# Reading a minibinder interface on a NadR/Ttd14 AAA domain

The surface this binder covers runs along one target helix and across the stretch of chain just before it, mixing tryptophans and aliphatic side chains with arginines and acidic residues. The target is a NadR/Ttd14 AAA domain-containing protein from Blastomonas, and its partner is a 73-residue minibinder.

Target sequence: MILTLEGAPATGKSFLANALVAKGATRIAEVNELWRRPNEEAPTWYLRRQLDRYAIARAAQTADAVLDGDCLQPIWFGWLYPDRVGQNWRYAVRFFRDNVASWGLPDQFVLLHVPEAVRVQRERARSLQSGRSAARAQEKADKYATMAQNLALWFEAMNSAFPGLVSVLDCRLAPAEDFPFAQAALTAPCHRAFLDWAEDWLANHQPVGSPGI

Starting binder sequence: MRRRFRFRRSPDGQYESLLEFFREYPGDADPEEVAADLYQYLKEIKPSGADETQAYLLMQPLGQRHYPDFRFR

Computed backbone of the complex, before any changes:
């Protein structure tokens, strides 16, 4: 199976990824861990590295492969933070549409979630332990609150459109040692049906709140 | 003997994708030569100070899907 893990900071994504590796899964790291960022970055460079991450996951010789971070992240991240990427989310959708032979959906997306109060408490604790001021810790917590909320909206909409494609993992407790690899939805969408849905949904919805208030 | 193929790279020394790398080789290419070429490519594009062994082991199954005897040396 191929799993994709996503979640706001302080939700336990790295802990779950490490636990799955301890059970014999192959972890596919995020782009900046695997590739040197070029001095003159072509507009599609990051998108093409996400194609490579999927190709690596599909080739893995273990029973399970874990994408530690979504290969389709440029779509929803570009929607959430249009000022932080050189390309808007429509550019990312077009790119994946033009490259359908080179990527795929995971068997399941796993969205890590905690109640906002728990997430903020964990984020503040991590920031204070690292020597960050209380004011900076709060600023970071507020920034990631917007991310957590919008990730939930995006993945809830995806699961409504394609039932069973997304599992939500409640991370209030330490991740259970018996994390179930849920079966993928019995009928996963084709690439084009997924991208058509994504383009329509993103065109008709705005992110709630302002990143980094 | 094998048929020789040139790497095609962008100005920053990177392929558009790993699939573009493999498309430059015929199906009867020598797997040892393909592996040596991919090893050199990955060495040039890895982050500074990254663990080379883990990166190459992660990529080896991808090469084996194209050439069953593909193996980094």
């Amino acid at each position: 199976m191929i799993l994709t893990l996503e979640g706001a900071p302080a939700t336990g994504k790295s802990f779950l990824a490490n636990a799955l590796v301890a059970k014999g899964a192959t972890r596919i790291a995020e782009v900046n861990e695997l590739w040197r960022r070029p001095n003159e970055e072509a507009p599609t460079w990051y998108l093409r590295r996400q194609l490579d991450r999927y190709a690596i996951a599909r080739a893995a010789q273990t029973a399970d492969a874990v994408l530690d971070g979504d290969c389709l992240q440029p779509i929803w991240f570009g929607w959430l933070y249009p000022d932080r990427v050189g390309q808007n989310w429509r550019y990312a959708v077009r790119f994946f549409r033009d490259n359908v032979a080179s990527w795929g959906l995971p068997d399941q997306f796993v969205l890590l979630h905690v109640p906002e109060a728990v997430r903020v408490q964990r984020e503040r604790a991590r920031s204070l332990q690292s020597g960050r001021s209380a004011a900076r810790a709060q600023e970071k917590a507020d920034k990631y609150a917007t991310m957590a909320q919008n990730l939930a909206l995006w993945f809830e909409a995806m699961n409504s459109a394609f039932p069973g494609l997304v599992s939500v993992l409640d991370c209030r407790l330490a991740p259970a040692e018996d994390f179930p690899f849920a079966q993928a939805a019995l009928t996963a969408p084709c690439h084009r049906a997924f991208l058509d849905w994504a383009e329509d949904w993103l065109a008709n919805h705005q992110p709630v709140g302002s990143p980094g208030i | 003997m094998r048929r020789r193929f040139r790497f095609r790279r962008s100005p920053d020394g990177q392929y558009e994708s790993l699939l573009e790398f493999f498309r430059e080789y015929p199906g009867d290419a020598d797997p040892e030569e393909v592996a040596a070429d991919l090893y050199q490519y990955l060495k040039e594009i890895k982050p500074s100070g990254a663990d080379e062994t883990q990166a190459y082991l992660l990529m080896q199954p991808l090469g084996q899907r194209h050439y069953p005897d593909f193996r980094f040396r």

All structures and binding outcomes here are computer predictions, not measurements. Each trial mutates the current lead, meaning the best binder so far, beginning with the starting sequence.

## Trial 1: Y15F/L58H

Is Y15F/L58H expected to strengthen, weaken or preserve binding?

Prediction: It weakens binding, by this estimate. In the lead, the backbone of binder loop residue Tyr15 hydrogen-bonds to target Arg49, and Leu58 in binder helix 3 rests against target Ile56. The variant cannot be placed reliably on the target. Polar histidine may suit that hydrophobic contact poorly, but either mutation could be responsible.

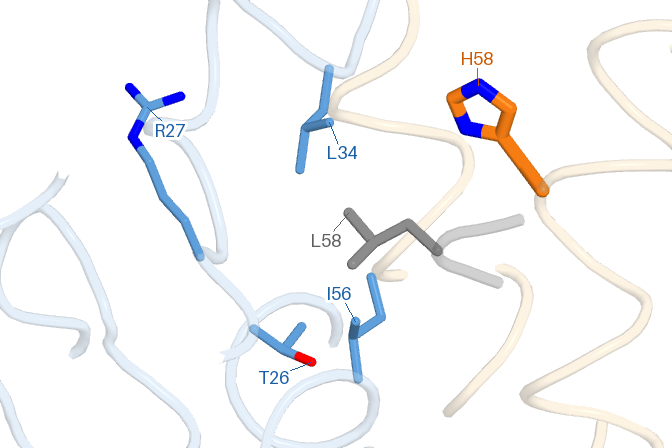
L58H is shown on the lead's pose, with the old side chain gray, the new one orange and target Thr26, Arg27, Leu34 and Ile56 blue. Here and below, any dashes link polar atoms that lie close in one sampled model; some don't hold up in repeat predictions, and the text doesn't count them.

## Trial 2: L18R/L58V

Should someone ordering L18R/L58V expect better or worse binding than with the current lead?

Prediction: Worse; computed binding drops. Leu18 in binder helix 1 lies against target Asp52 and Ile56, and its backbone hydrogen-bonds to that aspartate. Binder Leu58 meets the same isoleucine. Adding a charge and shortening a side chain may undo this shared packing, although no dependable pose is available to confirm it.

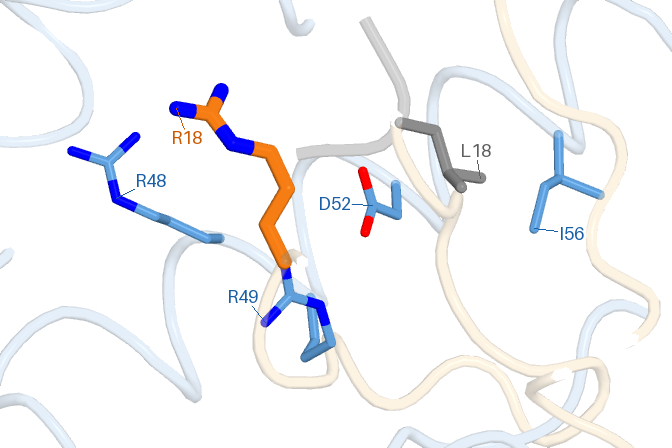
L18R is overlaid on the lead's pose near target Arg48, Arg49, Asp52 and Ile56.

## Trial 3: A50V

Would one anticipate A50V to bind less well than the current lead?

Prediction: Yes, weaker binding is anticipated. Binder Ala50 sits in a loop with no consistent target contact, and the variant's position is uncertain, so contacts do not explain the result. The loop may simply accommodate a branched side chain poorly.

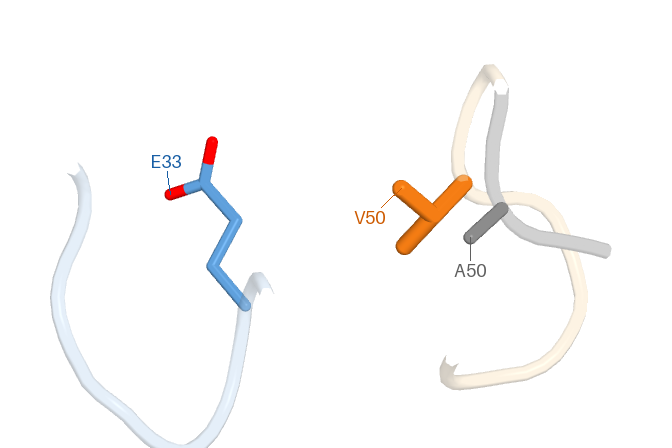
A50V appears with target Glu33.

## Trial 4: L18Y/K46F

Where does L18Y/K46F land relative to the current lead?

Prediction: Below it. Binder Leu18 fits against target Asp52 and Ile56, while binder loop residue Lys46 only grazes target Leu34 and Arg36. With aromatic rings at both positions, no clear binding arrangement emerges. Leucine may fit position 18 better than the larger tyrosine or arginine, though neither is tested alone.

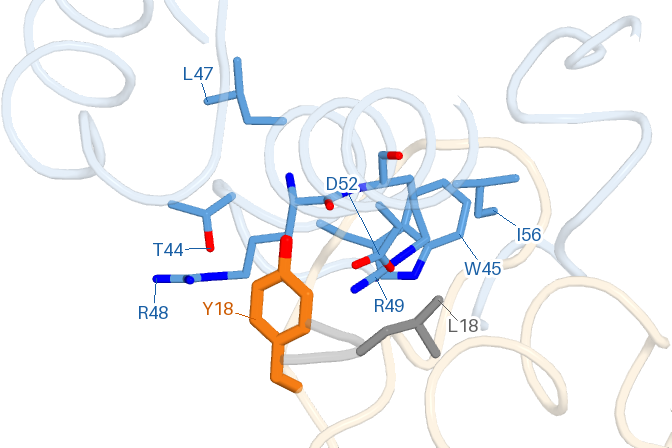
L18Y is set on the lead's pose beside target Trp45, Arg48, Arg49, Asp52 and Ile56.

## Trial 5: Q14D

Is the binder predicted to bind better with Q14D?

Prediction: No, worse. Binder loop residue Gln14 both hydrogen-bonds to target Trp45 and leans against it. Aspartate is shorter, negatively charged and lacks the amide, so it plausibly cannot reproduce that fit. Its own contacts remain unresolved.

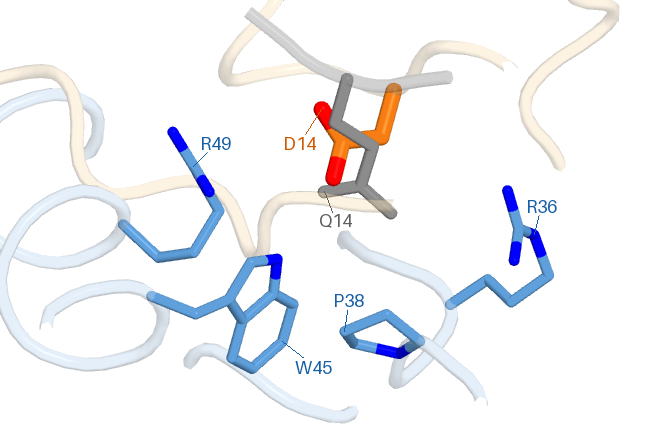
Q14D is overlaid on the lead's pose near target Arg36, Pro38, Trp45 and Arg49.

## Trial 6: L62R

What is the best estimate for L62R: stronger, weaker or unchanged binding?

Prediction: Weaker, by this estimate. Leu62 in binder helix 3 covers target Ala55 and Ala59. Their methyl groups offer nothing to compensate a charge, which probably makes arginine a poor partner. The variant has no trustworthy pose.

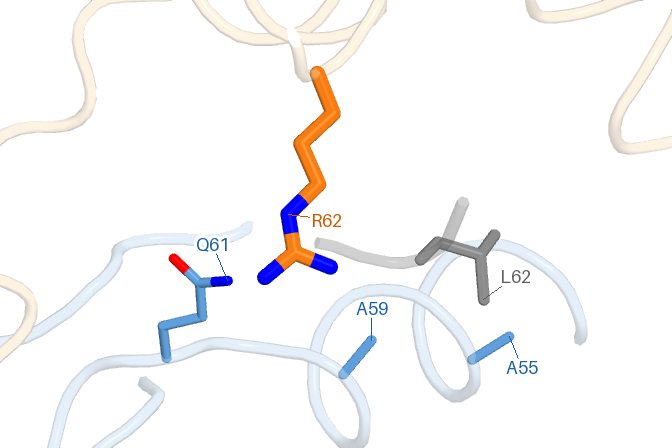
L62R is drawn on the lead's pose with target Ala55, Ala59 and Gln61.

## Trial 7: M59I/R65F

If M59I/R65F were ordered, would it be expected to bind better or worse than the current lead?

Prediction: Worse; modelled binding drops. In binder helix 3, Met59 contacts target Ile56. Binder Arg65 touches target Ala59 and hydrogen-bonds to the backbone of target Arg58, despite their like charges. Phenylalanine would remove the repulsion but also any side-chain hydrogen bond, while isoleucine has less reach than methionine. The variant's placement is unclear, and the two effects cannot be separated.

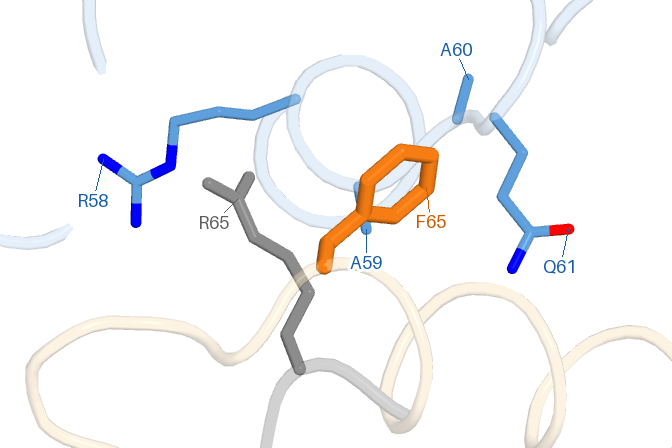
R65F is set on the lead's pose beside target Arg58, Ala59, Ala60 and Gln61.

## Trial 8: S10D

Would one anticipate weaker binding from S10D than from the current lead?

Prediction: No; one would anticipate better binding, and S10D is carried forward. Neither serine nor aspartate at this binder loop position keeps a target contact, so direct interactions do not explain the gain. Aspartate might steady the loop or complement the target's arginines from a distance.

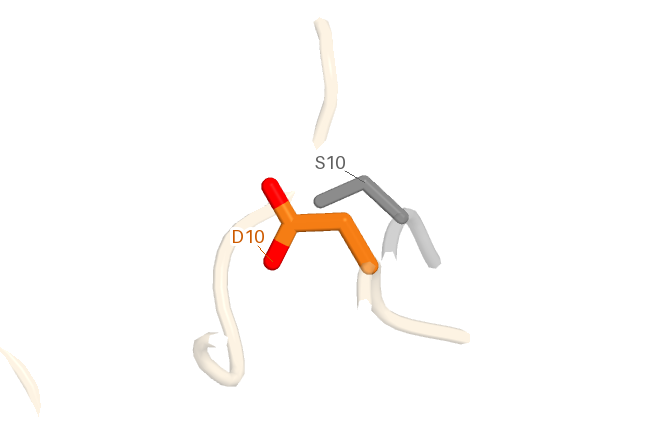
S10D is shown with no target residue close enough to draw.

## Trial 9: M59L

Where does M59L land relative to the current lead, which now carries S10D?

Prediction: Below it. In this lead, binder Met59 reaches both Trp35 and Ile56 of the target. Leucine is also hydrophobic, yet gives no reliable complex. This single mutation suggests that methionine's long, flexible, unbranched shape matters, which also fits the isoleucine variant in trial 7.

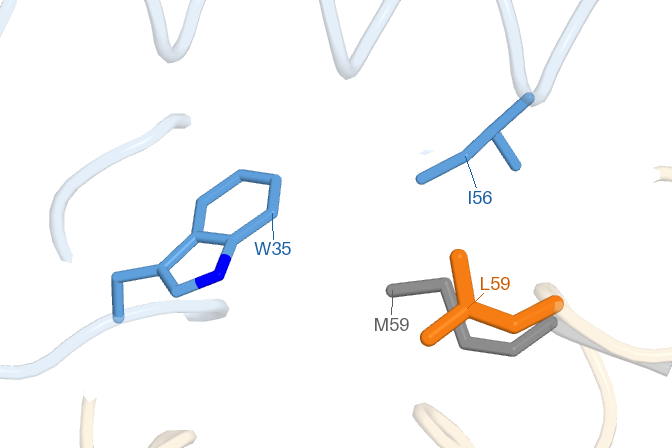
M59L appears with target Trp35 and Ile56.

## Trial 10: Y15M/L62F

Does predicted binding improve with Y15M/L62F?

Prediction: No, it is far worse. Binder Tyr15 now only brushes target Arg49, while binder Leu62 still covers target Ala55 and Ala59. A rigid ring may be too bulky against those alanines, but losing tyrosine could also disturb the binder's loop. The new contacts cannot be assigned.

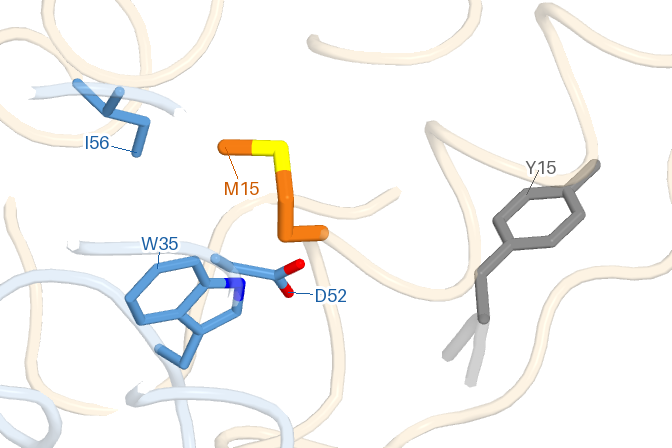
Y15M is overlaid on the lead's pose near target Trp35, Asp52 and Ile56.

## Trial 11: A50V

With S10D present, is A50V expected to strengthen, weaken or preserve binding?

Prediction: It weakens binding greatly, by this estimate. Binder Ala50 makes only glancing contact with target Glu33, and valine again leaves the pose uncertain. Losses in both backgrounds suggest that this loop needs a small residue, perhaps to keep its shape.

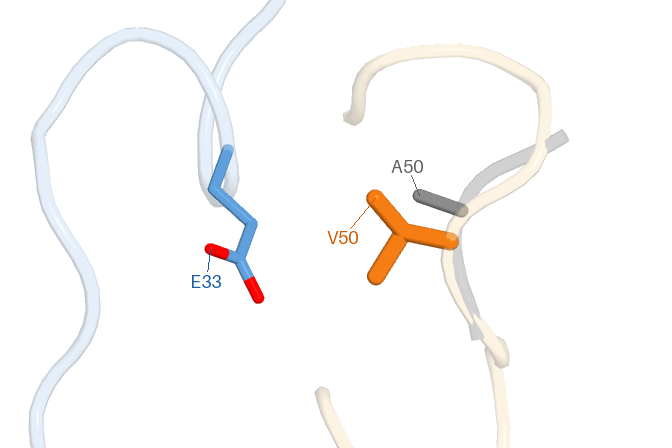
A50V is shown beside target Glu33.

## Trial 12: S17K/I45W

Before ordering S17K/I45W, should one expect better or worse binding than with the current lead?

Prediction: Far worse; computed binding drops sharply. Ile45 in binder helix 2 nestles against target Trp35 and forms a backbone-to-backbone hydrogen bond with target Arg36. Binder loop residue Ser17 skims target Arg49 and Asp52. Tryptophan may crowd the backbone pairing, and lysine may be repelled by target Arg49, but there is no dependable structure to show either.

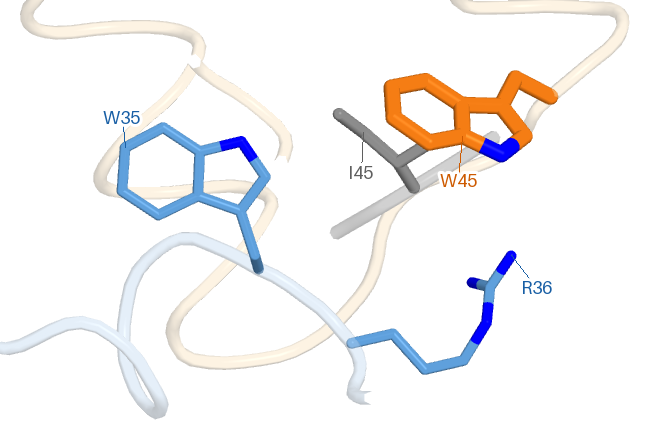
I45W is drawn on the lead's pose with target Trp35 and Arg36.

## Trial 13: P47S

Would one anticipate P47S to bind less well than the current lead?

Prediction: Yes, much weaker binding is anticipated. Binder loop residue Pro47 sits against target Glu33, Leu34 and Trp35. Serine has neither proline's nonpolar ring nor its backbone restraint, so both packing and loop shape probably suffer. The variant cannot be positioned with confidence.

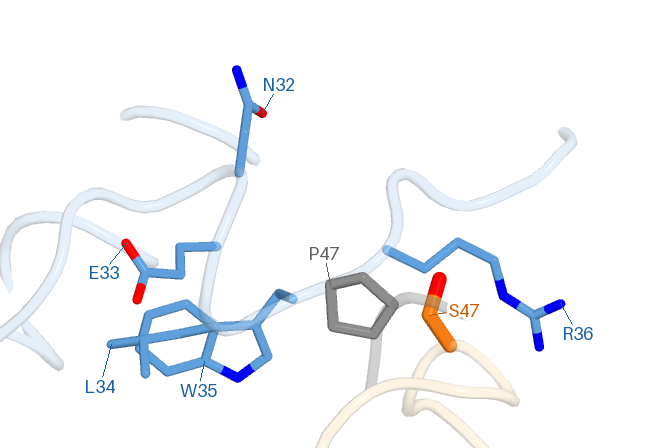
P47S appears with target Asn32, Glu33, Leu34, Trp35 and Arg36.

## Trial 14: L58F/L62A

Where does L58F/L62A stand against the current lead?

Prediction: Far below it. Binder Leu58 meets target Leu34 and Ile56, and binder Leu62 meets target Ala55 and Ala59. Enlarging one leucine while shrinking the other may spoil the fit of helix 3, though the resulting arrangement is unresolved. Every replacement tried at either position accompanies a loss, but only L62R is tested alone.

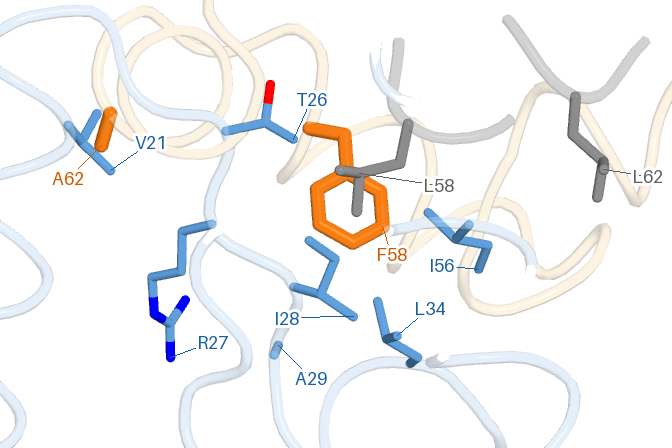
L58F/L62A is set on the lead's pose near target Thr26, Arg27, Leu34 and Ile56.

## Trial 15: Q54M/Q64R

Is the binder expected to bind better with Q54M/Q64R?

Prediction: No, much worse. Both positions lie in binder helix 3, where Gln54 has no lasting target contact and Gln64 hydrogen-bonds to target Gln61. A longer, charged arginine may disrupt that pairing of amides. The variant lacks a reliable pose, and an indirect effect of Q54M remains possible.

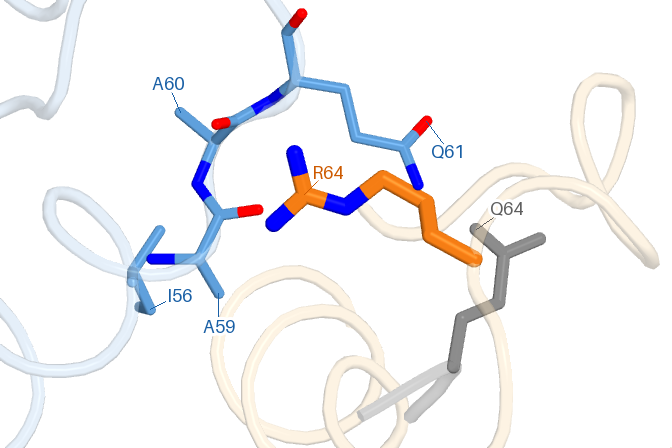
Q64R is overlaid on the lead's pose beside target Ile56, Ala59, Ala60 and Gln61.

## Trial 16: P47S/M59I

Is P47S/M59I likely to strengthen, weaken or preserve binding?

Prediction: It weakens binding substantially, by this estimate. Binder Pro47 and Met59 both contact target Trp35, with the methionine also reaching target Ile56. Changing both may loosen the packing around that tryptophan, and no convincing complex emerges. P47S alone already gives a large loss, so the contribution of M59I is unknown.

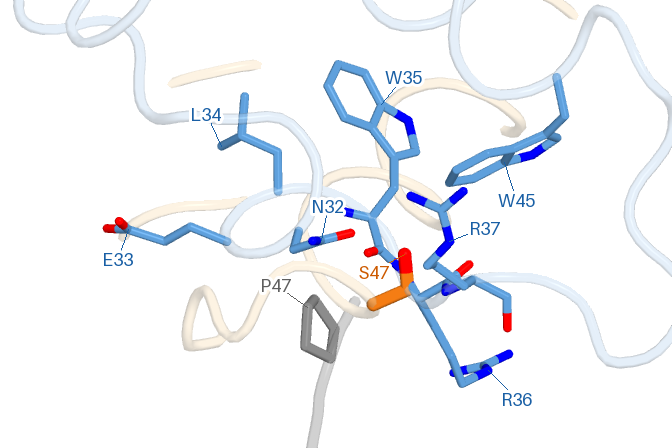
P47S is drawn on the lead's pose with target Glu33, Leu34, Trp35 and Arg36.

## Trial 17: E16K/A55W

Should someone ordering E16K/A55W expect better or worse binding than with the current lead?

Prediction: Far better; modelled binding improves greatly, and both mutations are kept. Ala55 in binder helix 3 has no consistent target contact, whereas tryptophan there presses against target Trp35 and hydrogen-bonds to the backbone of target Leu34. Its indole ring supplies both a broad nonpolar face and a hydrogen-bond donor.

Binder loop position 16 keeps its backbone hydrogen bond to target Arg49 despite the charge reversal. The starting salt bridge from binder Glu16 to target Arg48 is already absent in the S10D lead. Elsewhere, binder Gln14 gains contact with target Ala42 and binder Met59 with target Leu34, while binder Pro47 loses target Glu33. The tryptophan contacts offer a plausible explanation, but neither mutation is tested alone, so the credit belongs to the pair.

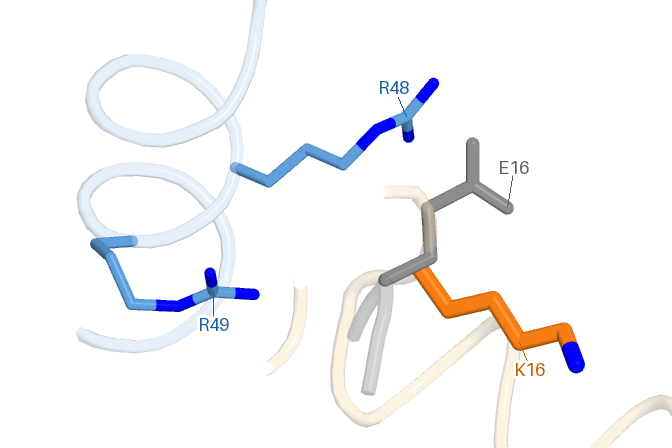
E16K appears with target Arg48 and Arg49.

## What this target wants from a binder

The best design overall carries S10D/E16K/A55W. It ranks far above the start in predicted binding, and its interface is modelled with confidence.

Final binder sequence: MRRRFRFRRDPDGQYKSLLEFFREYPGDADPEEVAADLYQYLKEIKPSGADETQWYLLMQPLGQRHYPDFRFR

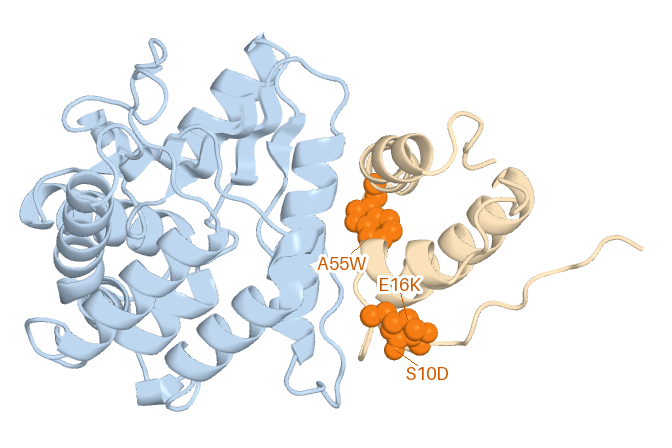
The whole final complex shows the target in pale blue and the binder in pale orange, with the side chains changed by S10D/E16K/A55W as orange spheres.

The predictions favor closely fitted hydrophobic side chains over two neighboring patches. Around target Trp35, the binder places Leu42, Ile45, a rigid Pro47 and an aromatic Trp55. Along the target helix, binder Leu18 and Leu58 cover target Ile56, and binder Leu62 covers target Ala55 and Ala59. A flexible methionine at binder position 59 bridges the patches.

Polar contacts complete the modelled interface. The binder's backbone hydrogen-bonds to target Arg36, Arg48, Arg49 and Asp52, and binder Glu20 forms a salt bridge with target Arg48. Neutral amides are favored at binder Gln14, which in the final design bonds to the backbone of target Glu40 and Ala42, and at binder Gln64, which pairs with target Gln61. Aspartate is favored at binder position 10 without a direct contact, while binder Lys16 and Trp55 are supported only together.

The predictions argue against valine at binder position 50, serine at 47, leucine at 59, aspartate at 14 and arginine at 62. Paired mutations add a more tentative warning against changing the size or polarity of binder Leu18, Ile45 and Leu58. Overall, they favor keeping the existing packing intact and adding contact beside it.